Q: Which surface does this 71-residue minibinder cover on its target, a tannase/feruloyl esterase family alpha/beta hydrolase?

Target: MVRFKSRDPLFSRPYVDVDEWRDQPVRHRYVHGGFEGTECRFSFYFPPPEHYEGRFFQPLMAVTGIETAATMPAMHGFMIPDTIPFAFESGGYLVESNQGSTTMFPPEDRTIIYRASAAVASFSRVMAAEMYGDHRPYGYIYGGSGGAYKTIACFENCPGVWDGAVPFVMGTPMSCLTTSR

Starting binder: GDDEVVAAVEYKGRAYLLVRSADDPNRYRVVVEPAEDLPEVPGVSREKYLVLKAFVKAYPGYPMYVYLRPR

Predicted structure:
Amino acid sequence: MVRFKSRDPLFSRPYVDVDEWRDQPVRHRYVHGGFEGTECRFSFYFPPPEHYEGRFFQPLMAVTGIETAATMPAMHGFMIPDTIPFAFESGGYLVESNQGSTTMFPPEDRTIIYRASAAVASFSRVMAAEMYGDHRPYGYIYGGSGGAYKTIACFENCPGVWDGAVPFVMGTPMSCLTTSR
Amino acid sequence: GDDEVVAAVEYKGRAYLLVRSADDPNRYRVVVEPAEDLPEVPGVSREKYLVLKAFVKAYPGYPMYVYLRPR
């Protein structure tokens, strides 16, 4: 296993407490864990190698607190439906996190959301190297509404972590127009 | 310069165009047009095409921005 090196002292001690193959919604290797001494938890959903093209997709919901939303239909009002099939069809693995909080309320430290998300993404690359051999996946972070704001914050504050960001925000290219609604 | 269309896909009767901003070469937007306005995009990057197709299928009809870093 490639040793994890972290630039964030708070998110430096990852652990894995579930690592198993699952068949629903499609066959995948599920990995769950977190970072010791924090509330941060994550889920990785790895496709079998024959469909993998060296990408990952990391959705950001408007709320925090849930790293298993991809398999919780009751939570799909806050996320893209069918995230696991979407990622796999797109040649990637799926990365989820609770964004550093175990509740639906954001952490008091505003930086935790993008710091936790970055650490989760970085550790997923370690697990991907273990799963598929040494390589560097192309990482895409994305989200809508409040998740779009978080997507932009992650991409701008965490250079080198993701290769692309896809916020879906309404209206014109000028964000000031969205505040006039 | 001018904004440049760098990828295009048809999905469910609409044309979706990935347009690179002339002001910021790392920023793109997705523009929605009638299907008959689907342009030809010679030399399209496979990665840009696949990213556009993937997110258009996931979020049809929503305006979105795409930020891509080189490499």

A: A largely hydrophobic patch around target F57, F86, Y142, V166 and F168. The binder's first helix lies against it, and its fourth strand pairs with the target's backbone at A165 and P167. All structures and outcomes here are computed predictions, not measurements.

Q: The first round is R46Q. Binder R46, in the helix, forms a salt bridge with target E53 near the like-charged R55. Does the mutation compromise binding?

A: No, predicted binding is about equal, so the parent sequence, the best so far, stays. Glutamine makes no lasting contact; losing both attraction and repulsion may even out.

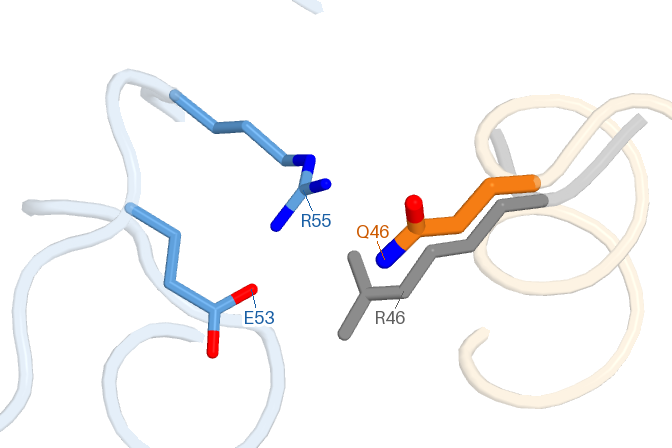
R46Q beside target E53 and R55, with the old side chain gray, the new orange and target residues blue. In every panel, a dashed line is a polar contact in that particular model; only those that persist from model to model count as bonds in the text.

Q: Helix residue F55 rests against target F57, F86, Y142 and V166. I can only afford improvements. Does F55M qualify?

A: It doesn't; predicted binding falls. Methionine reaches the same partners, but probably fits them less snugly than a flat ring.

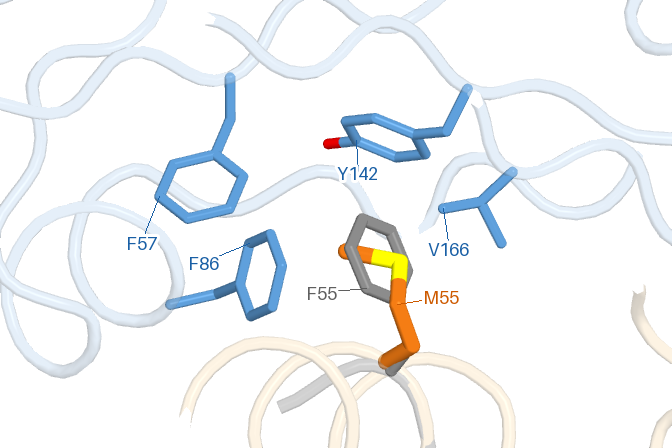
F55M among target F57, F86, Y142 and V166.

Q: Helix residue E47 forms a salt bridge with target R55 and a hydrogen bond with Y140. Is the E47L version a better binder?

A: No, it is predicted to be far poorer, with no reliable placement on the target. Leucine can make neither polar interaction, which likely explains the loss.

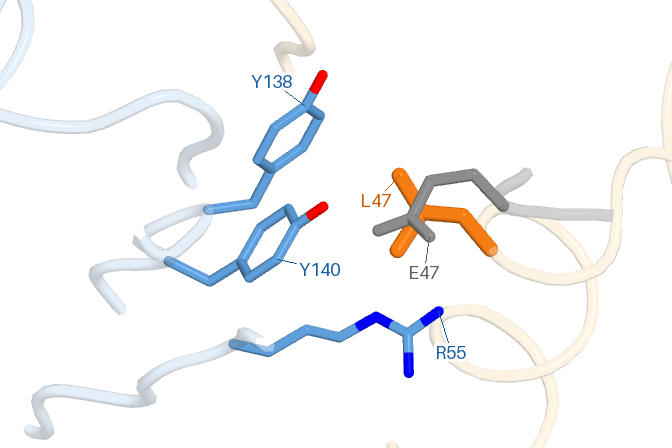
E47L near target R55, Y138 and Y140.

Q: Would F55R, replacing that ring amid the target's aromatics, strengthen the grip?

A: No, the modelled grip weakens sharply, and the binder's position becomes uncertain. Burying a charge there is probably costly.

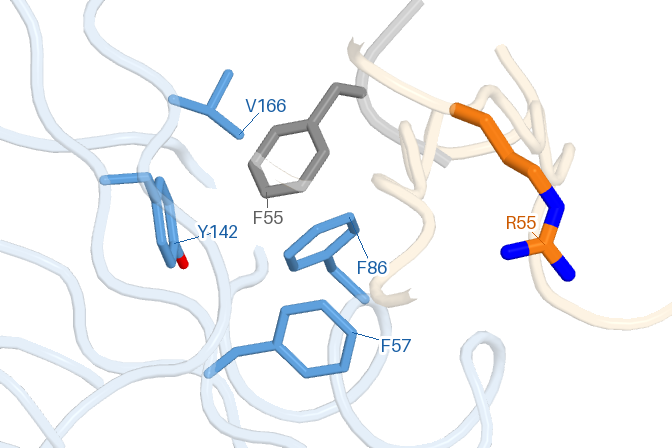
F55R laid onto the earlier pose, with target F57, F86, Y142 and V166.

Q: Helix residue A58 touches target F86. Does A58W compromise binding?

A: No, it is a predicted improvement and joins the parent sequence. Tryptophan spreads over target D82, P85, F86 and E89, hydrogen-bonding to E89, while binder F55 and Y59 gain contacts. The large ring seems to cover surface that alanine leaves open.

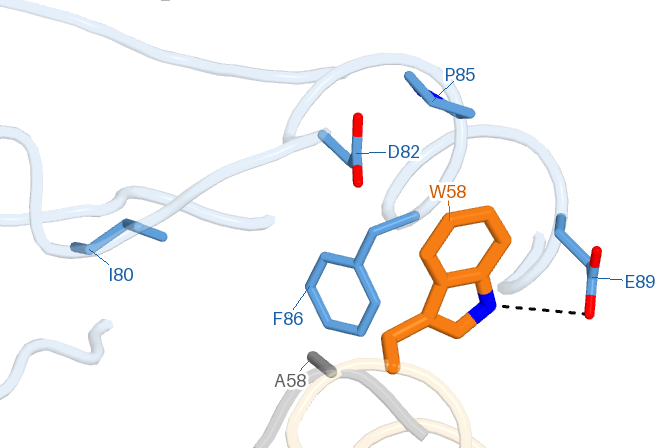
A58W beside target D82, P85, F86 and E89.

Q: Helix residue A54 now only grazes target F86 and S90. Does A54D earn a place in my budget?

A: It doesn't; predicted binding drops steeply, with no dependable docked arrangement. Aspartate may be crowded there, or repelled by target E89.

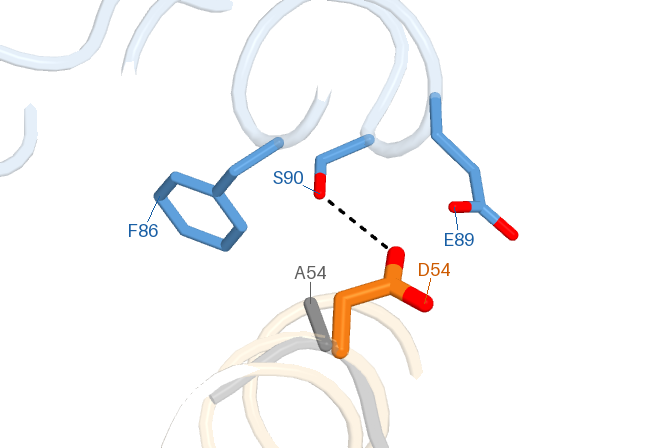
A54D near target F86, E89 and S90.

Q: Binder F55 now also touches target F168. Does F55E make a better binder than the parent sequence?

A: No, a much poorer one is predicted, without a trustworthy pose. Both charges fare badly, suggesting that the pocket needs a nonpolar occupant.

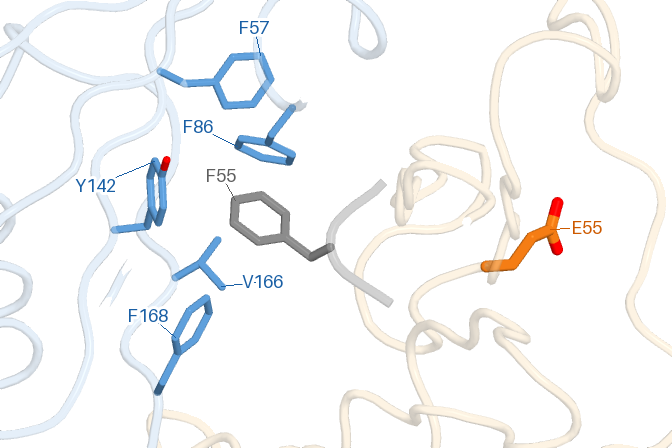
F55E laid onto the earlier pose, with target F57, F86, Y142, V166 and F168.

Q: Would F55W, a larger ring in that same pocket, tighten the hold?

A: No, the computed hold weakens. Tryptophan keeps target Y142, V166 and F168 but loses F57 and F86, so shape appears to matter as well as aromatic character.

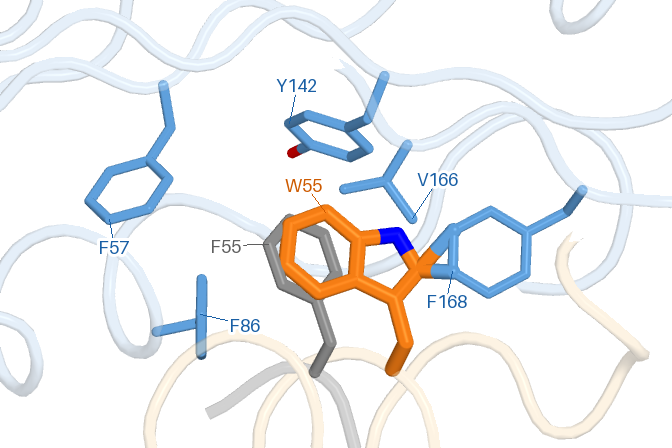
F55W among target F57, F86, Y142, V166 and F168.

Q: M64, in the binder's fourth strand, lies against target V166 and F168. Does M64I compromise binding?

A: Yes, predicted binding suffers. Isoleucine only brushes target V166, P167 and F168, probably because it branches early and lacks methionine's reach.

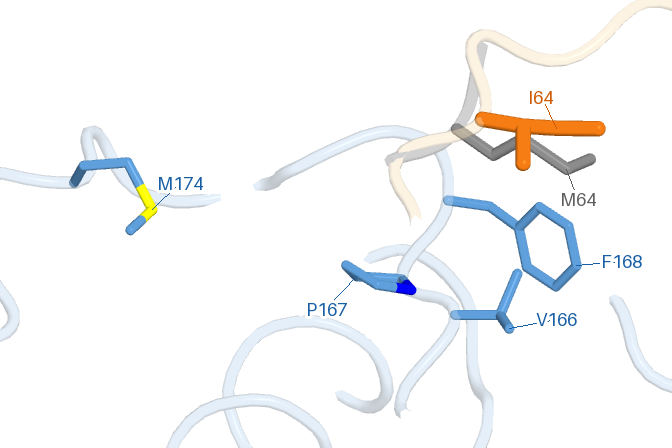
M64I beside target V166, P167 and F168.

Q: R27, in the binder's third strand, has no persistent target contact. Is R27Y worth paying for?

A: No, expected binding goes down. Tyrosine makes no steady contact either. Some packing changes elsewhere, including binder F55 losing target F168, but the contacts offer no clear explanation.

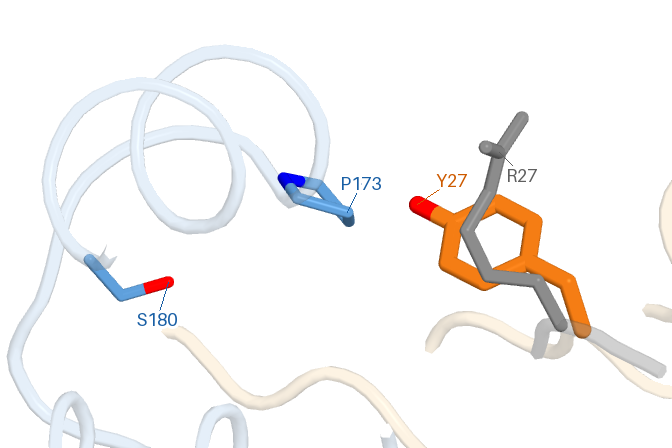
R27Y with target P173 and S180.

Q: Binder loop residue P63 touches target V169, T172, M174 and L177, with a backbone hydrogen bond to V169. Is the P63E version better?

A: Yes, it is the better binder in the predictions and becomes the parent sequence. The pose shifts, and glutamate both packs against and makes backbone hydrogen bonds with target V169 and M170. Binder R71 also bonds to the backbone of target R136. The gain may reflect this reseating more than the charge.

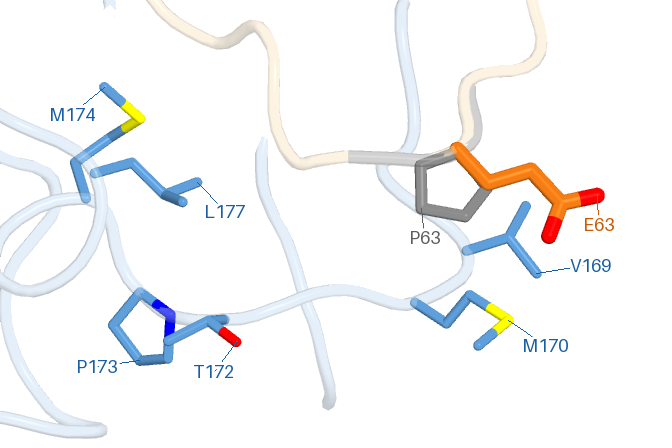
P63E near target V169, M170, T172, M174 and L177.

Q: Binder loop residue P70 makes no steady contact. Would P70E strengthen the grip?

A: No, the predicted grip weakens. Glutamate finds no partner, and binder Y62 gains contact with target M170, which doesn't explain the decline. Proline's stiffness may be useful here.

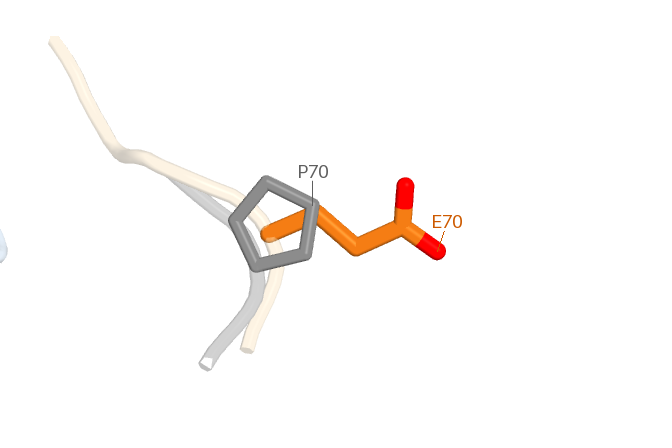
P70E, with no target residue close enough to draw.

Q: Does E63M compromise binding, given binder E63's contacts with target V169 and M170?

A: Yes, in the model it does. Methionine keeps target V169 and touches T178, but loses both packing and the backbone bond at M170. Simply removing proline therefore seems insufficient to explain glutamate's advantage.

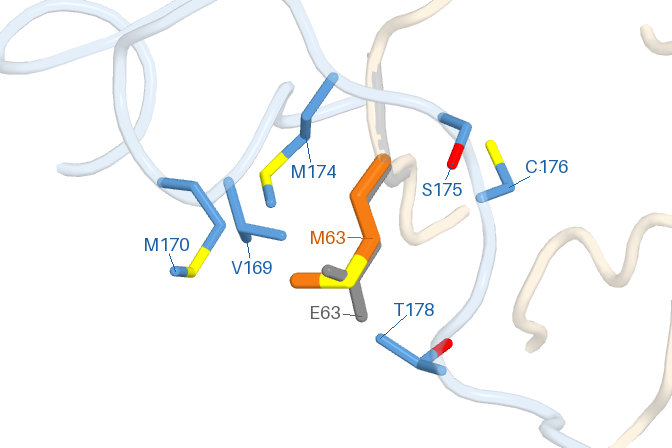
E63M near target V169, M170 and T178.

Q: Back at binder M64, against target V166 and F168, does M64V qualify as an improvement?

A: It doesn't; computed binding falls a long way. Valine retains only target F168, and binder F55 loses target F57 and F168. As with isoleucine, a short, branched side chain seems to underfill the space.

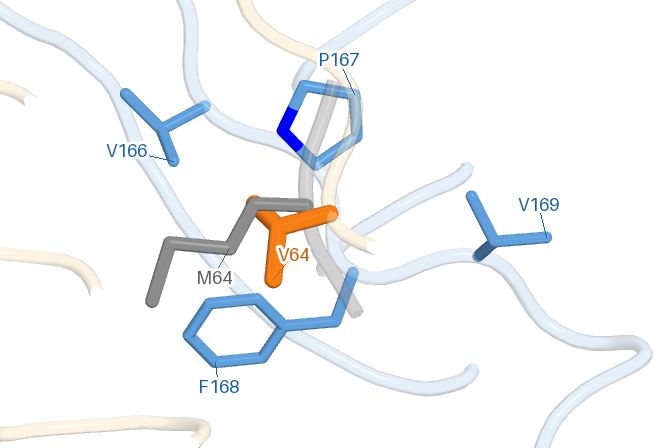
M64V beside target V166, P167, F168 and V169.

Q: Is the binder better with A54E, where alanine skims target F86 and S90?

A: No, it is predicted to be much poorer, although glutamate packs against target S90. With both acids faring badly, negative charge near target E89 is a plausible cause, as is bulk.

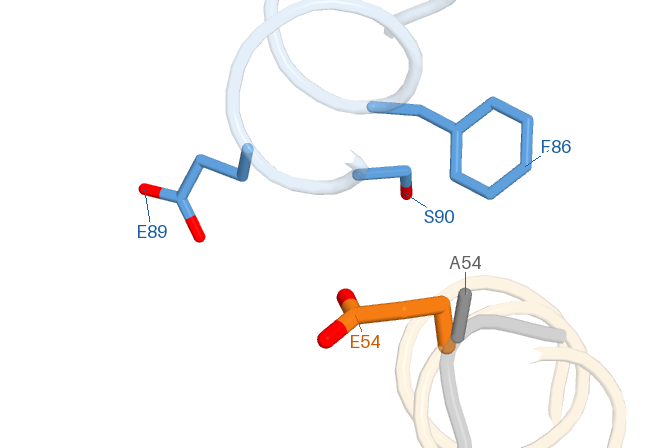
A54E near target F86, E89 and S90.

Q: V66, in the binder's fourth strand, touches target V166. Would V66M strengthen the grip?

A: Yes, predicted binding strengthens, and the mutation is kept. Methionine still touches target V166, while binder K57 stops packing against target E89. The flexible chain may fit better, though the contacts alone don't show why.

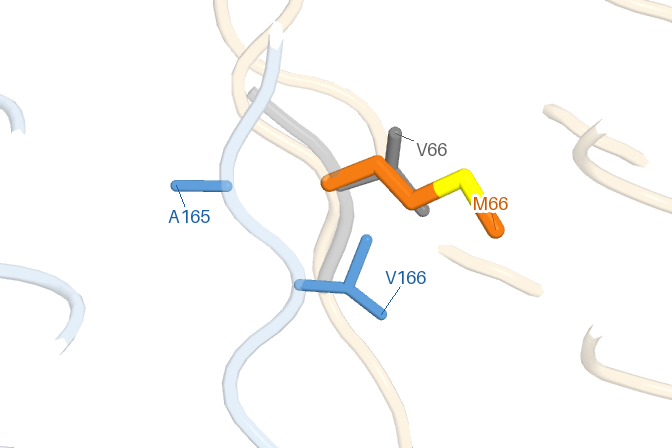
V66M beside target A165 and V166.

Q: Which design comes out best overall?

A: A58W/P63E/V66M, predicted to bind far better than the start, with a confidently modelled interface.

Its sequence: GDDEVVAAVEYKGRAYLLVRSADDPNRYRVVVEPAEDLPEVPGVSREKYLVLKAFVKWYPGYEMYMYLRPR

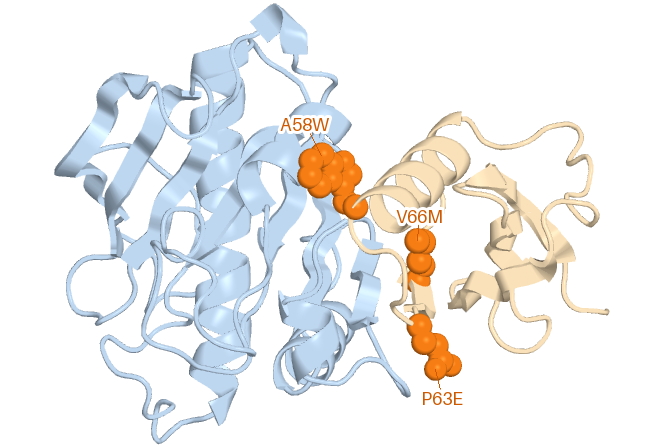
The final complex, with the target pale blue, the binder pale orange and the A58W/P63E/V66M side chains as orange spheres.

Q: So what does this target want from a binder?

A: The predictions favor a closely fitted hydrophobic center with polar anchors at its edge. On the binder's helix, that means phenylalanine at 55 in the aromatic pocket, tryptophan at 58 over target P85 and F86, glutamate at 47 facing target R55 and Y140, and alanine rather than an acid at 54.

Along the fourth strand, they favor methionines at 64 and 66 against target V166, while binder Y65 and Y67 maintain the backbone pairing. In the preceding loop, glutamate at 63 outperforms proline and methionine, though its extra backbone bond to target M170 is absent from the final model.

They argue most strongly against a charge at binder position 55, acids at 54, leucine at 47 and valine at 64. They also favor keeping binder R27 and P70 over the replacements tried, even though neither steadily touches the target.